# A nanobody against an anti-sigma factor antagonist

At the centre of this site sat a histidine, on a strand flanked by lysine-bearing loops and a helix. It belonged to our target, an anti-sigma factor antagonist from Calditrichota, or possibly one domain of that protein. Every structure and outcome here came from prediction rather than measurement, so real binding may differ.

Target sequence: MREKTVHFVENQKGDVTILSVKGNLAHKEDMDKLNSYVMSVVEKNGPKIILDLKNVSMISSLGIGGIIRAMRLVREKKGDVKLTSVNASVRKVFDITKLNEIIEIHNSSESALEAFALNGPTGG

Starting nanobody: QVQLQESGGGLVQAGGSLRLSCAASGSIDSNYDLGWYRQAPGKLRELVAAIDGEGDTDYADSVKGRFTISRDNAKNTVYLQMNSLKAEDTAVYYCNADRVTDYRGTEYWGQGTQVTVSS

This is the structural model for those sequences.
């Protein structure tokens, strides 16, 4: 397996930004990059974020911590982070760590986009 | 903004060869990760071959030893040499360019070119 630096491909759908993660979330540097990029996106595009994990085969415990930190930063800005396209092995990690209880995980970006449209800040 | 145009697809007999080309409308340099993906009917799009700005390559297991990706930055072109073609290689092949600056990427896709391998 060839080592690759994690990077993010940005797509904008209305006021929601989809960040497609290319590579793995395994090391501290990966988390630092994720948090830095999420902060820049929130500032420029707004705090509605979808992390598309289709191209992520592995997430370490440090990677889980990075996602939680990103979620907290975005929620401080009155937004949210939703995850999509999680494979079975990554889903197991989410189930074990209970991340699925604090962050929405969707099968597709379309589903996550619909959830943002329904889950406005009005409380209902 | 970069536009990508594939060419070189077509019908070929099993065991034969094809060379796909993808021309980019703008300059491609070492900040671009380039690749070929394919999608057969009813299947998900899958990576076939990738080449980064440093020249490092990656291949799907199913094509290793048969396919070779290369890039010519001066001609703004990426190539896929496909040898020893099999029926299971039949798919629409898509060119992909991912401009990477630090940890930020911008993806561009071609329209695809059909490759059909007859037995």

We number each chain sequentially, without an antibody numbering scheme. At the outset, the nanobody held on through CDR3. Its Asp98 and Val100 met that histidine, the target's His7, while its Asp98 and Glu107 formed salt bridges with the target's Lys22. The binder's Tyr103 and Gly105 made backbone hydrogen bonds with the target's Phe8. Each round mutated the best design so far, the incumbent, and was judged against it.

## The helix and the N-terminal loop

We began with Arg104Pro in CDR3, and the modelled interface deteriorated. The arginine had rested against the target's Tyr37, close to the like charge of Lys44. Proline removed that charge, but the model could no longer place the binder with confidence. Proline restricts the backbone, which may have disturbed the neighbouring hydrogen bonds to the target's Phe8.

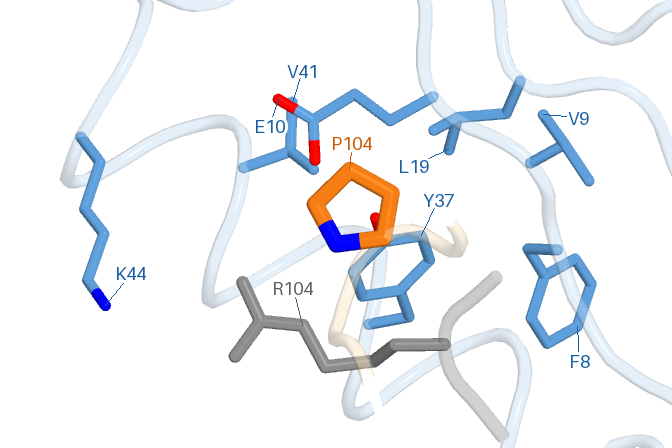
Arg104Pro near the target's Phe8, Tyr37 and Lys44, with the old side chain gray, the new one orange and target residues blue. The close-ups each come from a single predicted structure, whose polar contacts are dashed; the text follows the consensus of the predictions, so the two can differ.

Asp56Pro, in CDR2, improved the modelled interface and became the incumbent. The aspartate had only grazed the target's Arg2, whereas proline packed against it. Elsewhere, the binder's Asp33 gained packing and a hydrogen bond with the target's His7, and its Ala50 settled against Lys4. A stiffer turn may have helped seat this whole side of the nanobody.

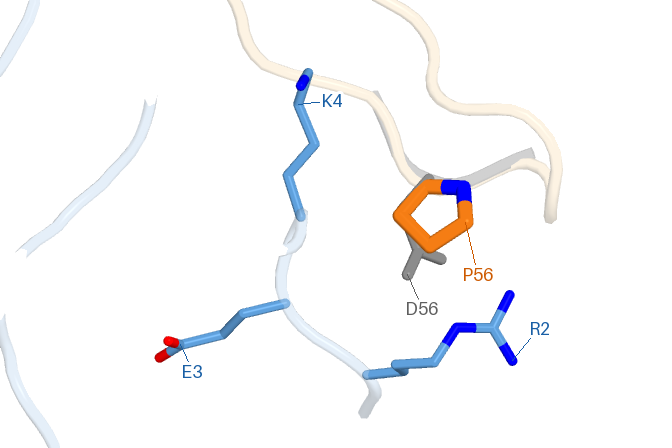
Asp56Pro beside the target's Arg2, Glu3 and Lys4.

With Ile51Pro, also in CDR2, the modelled interface deteriorated sharply. Isoleucine had merely brushed the target's Lys4, yet the variant had no reliable placement. So faint a contact explained little. This position usually belongs to a strand of the nanobody fold, which proline probably disrupted.

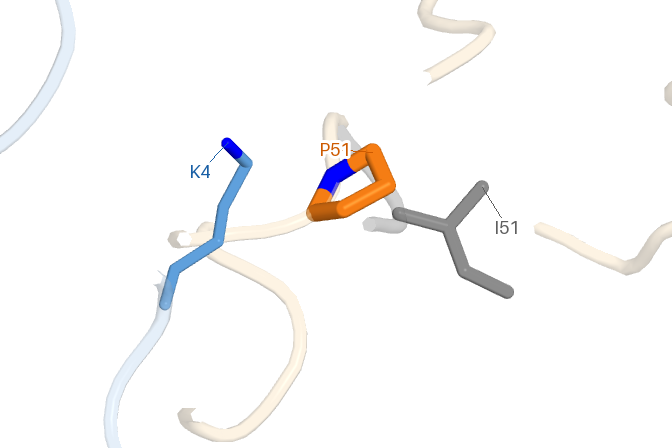
Ile51Pro near the target's Lys4.

## Around the target's Lys22

Next came Asp98Gln in CDR3, and a large deterioration of the modelled interface. Aspartate had packed against the target's His7 and Lys22, hydrogen bonding to the histidine and forming a salt bridge with the lysine. Glutamine can hydrogen bond, but it is longer and neutral, and no convincing complex emerged.

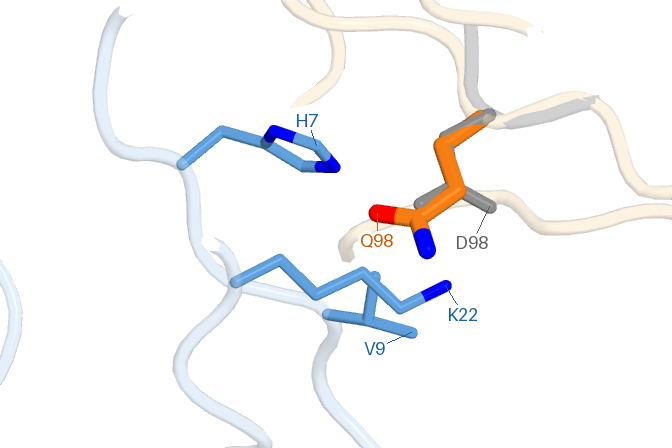
Asp98Gln among the target's His7, Val9 and Lys22.

Glu107Gln, further along CDR3, made the modelled interface deteriorate badly. Glutamate had lain against the target's Val9 and paired with Lys22. Glutamine has nearly the same shape, yet the binder's position became uncertain, which pointed to the negative charge as the important feature.

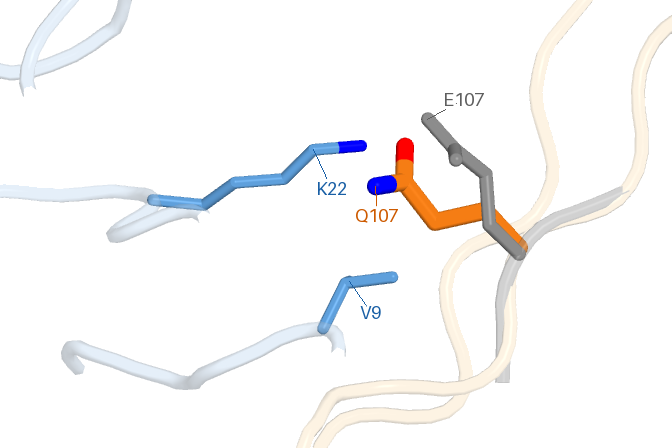
Glu107Gln beside the target's Val9 and Lys22.

When we tried Asp98Thr, the modelled interface deteriorated steeply, again without a trustworthy complex. Threonine is compact and polar, but cannot replace the salt bridge to the target's Lys22. Since both a longer and a compact neutral residue had fared poorly, this position seemed to need the carboxylate.

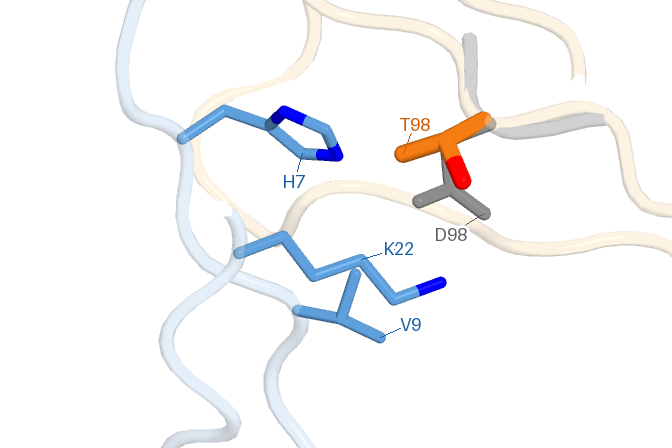
Asp98Thr among the target's His7, Val9 and Lys22.

## The loops beside Lys4 and the helix face

Asp58Gln, in CDR2, improved the modelled interface greatly and joined Pro56 in the incumbent. Aspartate had hardly reached the target's Lys4. Glutamine packed against that lysine and hydrogen bonded to the backbone of the target's Asn55, although the binder's Glu54 lost its packing on Arg2. The extra length and an amide able to donate hydrogen bonds probably let it span the gap between the target's loops.

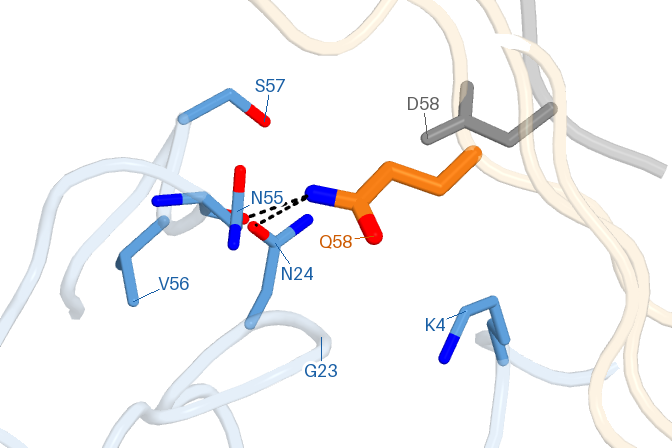
Asp58Gln among the target's Lys4, Asn24, Asn55 and Ser57.

After Tyr103Trp in CDR3, the modelled interface deteriorated markedly. Tryptophan kept the backbone bond to the target's Phe8 and the packing on Phe8 and Lys33, and added contact with the target's Tyr37. But the binder's Gln58 and its own framework Tyr37 both lost hold of the target's Asn55. The larger ring may have shifted the nanobody, gaining contact here at a cost elsewhere.

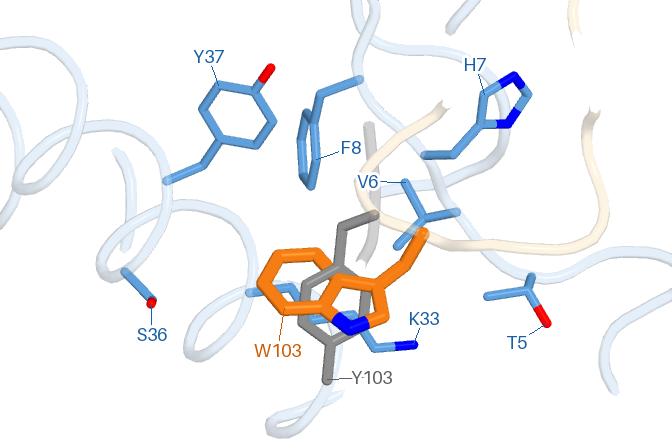
Tyr103Trp beside the target's Phe8, Lys33 and Tyr37.

Back in CDR2, Gln58Thr brought a severe deterioration of the modelled interface. Threonine only skimmed the target's Lys4 and Ser57, and the bond to Asn55 disappeared. The binder's Asp33 lost its salt bridge to Lys4, its Ala50 lost packing there, and its Asp52 lost a hydrogen bond to the target's Thr5. New packing and a salt bridge between the binder's Glu54 and the target's Arg2 did not compensate. Like aspartate, threonine appeared too short.

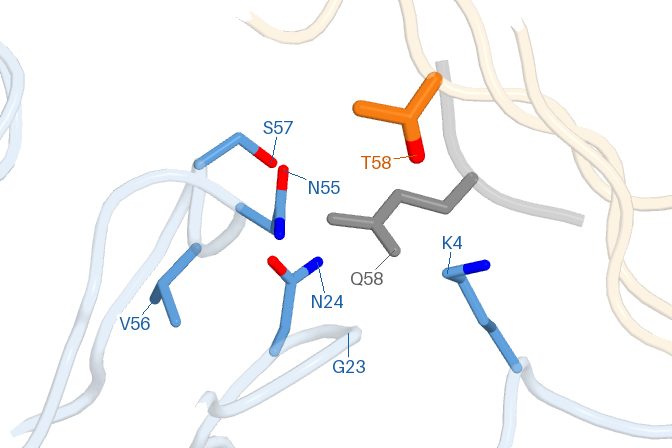
Gln58Thr among the target's Lys4, Asn55 and Ser57.

## The strand edge and the CDR2 turn

Gly105Asn, in CDR3, caused the modelled interface to deteriorate heavily. Glycine had bonded backbone to backbone with the target's Phe8, and with asparagine the model found no dependable arrangement. That close approach may have left no room for a side chain, or required glycine's flexibility.

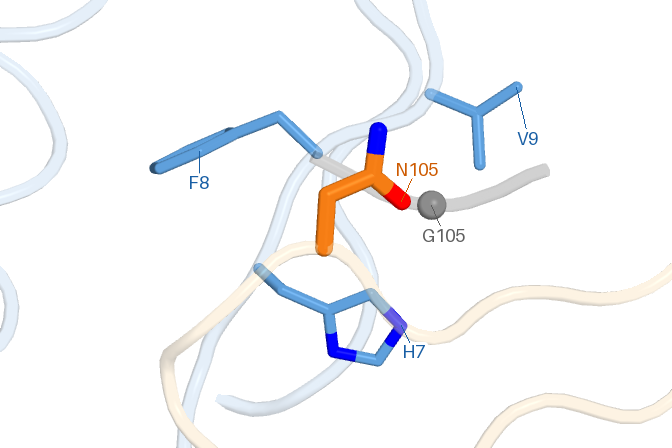
Gly105Asn along the target's His7, Phe8 and Val9.

Then we tried Gly55Ile in CDR2, where the modelled interface deteriorated drastically and the docking became uncertain. This glycine had made no consistent contact with the target, so contacts offered no explanation. Turns often need backbone angles that glycine adopts easily and branched isoleucine resists, and that may have applied here.

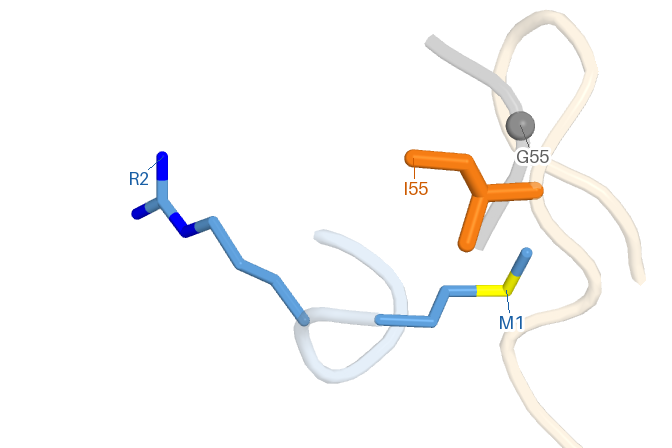
Gly55Ile near the target's Met1 and Arg2.

With Tyr103Ser, the modelled interface improved, and serine was carried forward alongside Pro56 and Gln58. It gave up tyrosine's packing on the target's Lys33 but preserved the packing and backbone bond with Phe8. The contacts alone did not explain the gain. Taken with the tryptophan result, it suggested that a smaller side chain let the backbone pair while the rest of the nanobody seated more comfortably.

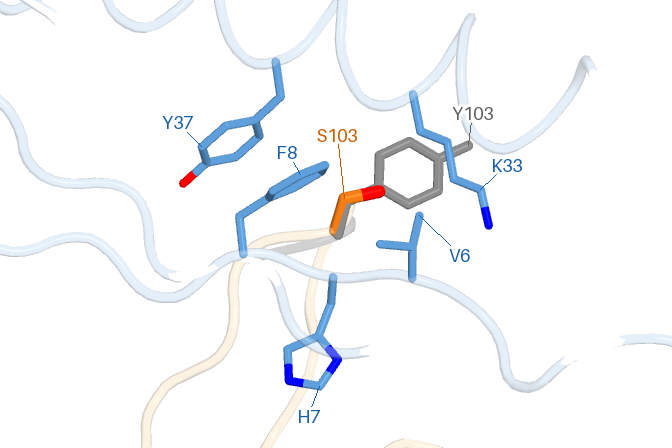
Tyr103Ser beside the target's Phe8, Lys33 and Tyr37.

Next door, Arg104Gln led the modelled interface to deteriorate substantially. Glutamine still lay against the target's Tyr37 and removed the like charge near Lys44, but the binder's Gln58 lost a hydrogen bond it had by then formed with the target's Ser57. The local contacts did not account for this. Neither replacement for arginine had helped, so the apparent repulsion was a poor guide.

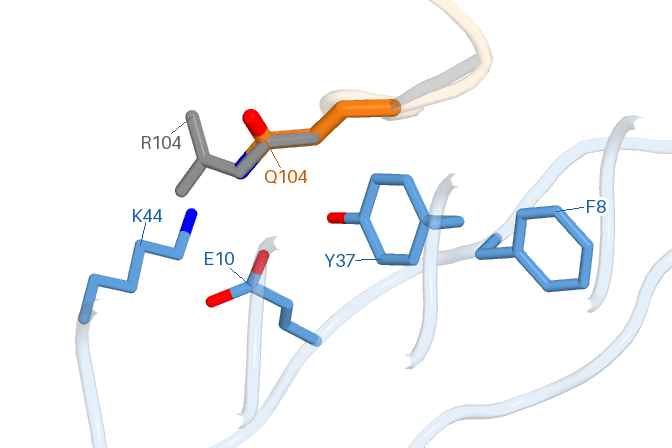
Arg104Gln near the target's Tyr37 and Lys44.

## The aspartates around His7 and Thr5

We returned to Asp98Gln on the updated incumbent, and the modelled interface once more deteriorated sharply. Aspartate had still linked the target's His7 and Lys22, and glutamine again left the binder without a credible position. The gains elsewhere had apparently not made that salt bridge dispensable.

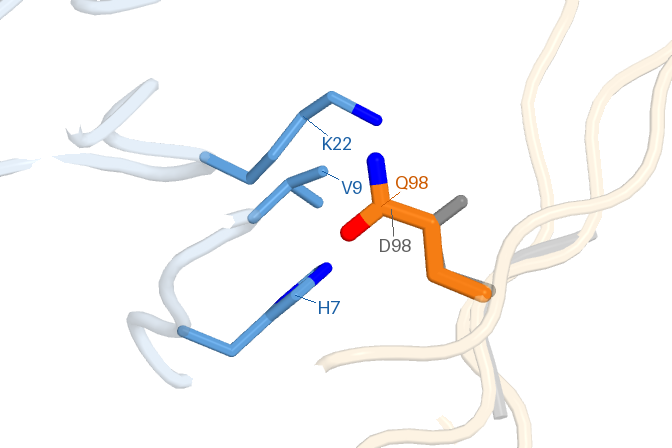
Asp98Gln beside the target's His7 and Lys22.

For Asp33Leu, in CDR1, the deterioration of the modelled interface was large. Aspartate had packed against the target's Lys4 and His7, forming a salt bridge with one and a hydrogen bond with the other. Leucine has a similar branched shape but can make neither bond, which probably explained why no confident complex was predicted.

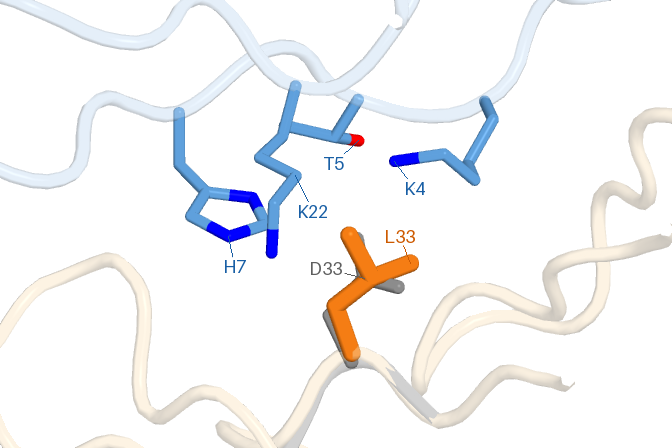
Asp33Leu among the target's Lys4, Thr5 and His7.

Asp52Met, in CDR2, made the modelled interface deteriorate severely. Aspartate had rested on the target's Lys4 and hydrogen bonded to both the backbone and side chain of Thr5. With methionine, the binder could not be placed reliably. A long, nonpolar side chain was presumably a poor partner for those polar groups.

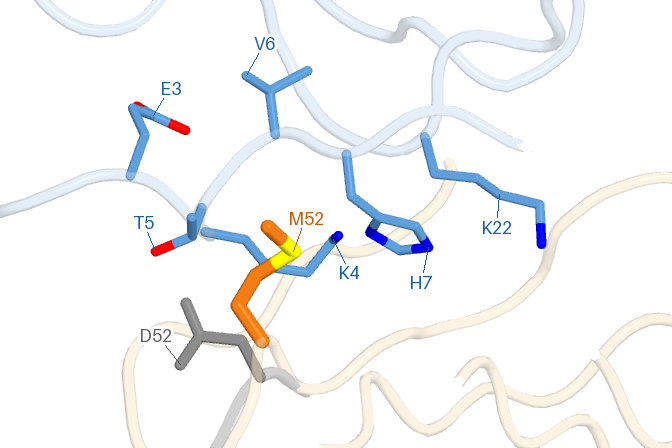
Asp52Met beside the target's Lys4 and Thr5.

## The whole interface

The best design overall was Asp56Pro + Asp58Gln + Tyr103Ser. Its modelled interface had improved greatly over the start and was predicted with confidence.

Final nanobody: QVQLQESGGGLVQAGGSLRLSCAASGSIDSNYDLGWYRQAPGKLRELVAAIDGEGPTQYADSVKGRFTISRDNAKNTVYLQMNSLKAEDTAVYYCNADRVTDSRGTEYWGQGTQVTVSS

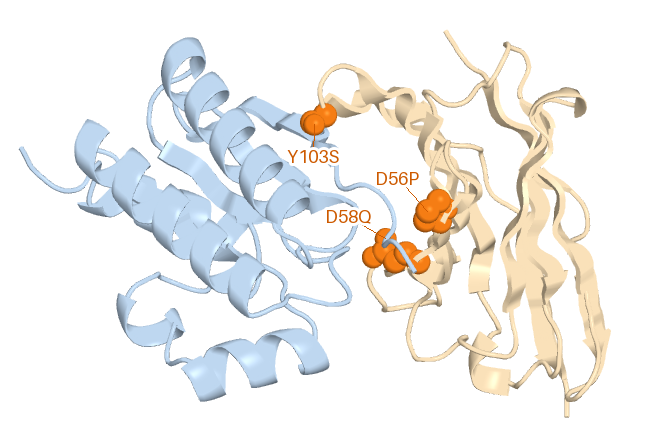
The final complex, with the target pale blue, the binder pale orange and the side chains that differ from the start as orange spheres.

So what did this target want from a binder? Above all, the predictions favored carboxylates. The binder's Asp33 linked the target's Lys4 and His7, its Asp98 linked His7 and Lys22, its Glu107 also paired with Lys22, and its Asp52 held Thr5. Every neutral replacement tried at those positions fared much worse.

In CDR2, they favored proline at 56 against the target's Arg2, and a long, neutral amide at 58. In the final model, that glutamine packed on the target's Lys4 and Gly23 and hydrogen bonded to Asn24, Ser57 and the Asn55 backbone. In CDR3, they favored backbone pairing with the target's Phe8 through a small serine at 103 and glycine at 105, with arginine kept between them against the target's Tyr37. The binder's Ala50 and Val100, never varied, supplied packing on the target's Lys4 and His7 respectively.

The predictions argued against proline at binder positions 51 and 104, added bulk at 55, 103 and 105, and a short side chain at 58. They also cautioned against judging a mutation by its local contacts alone, because extra packing or the removal of a like charge could come with lost bonds at the other end of the site.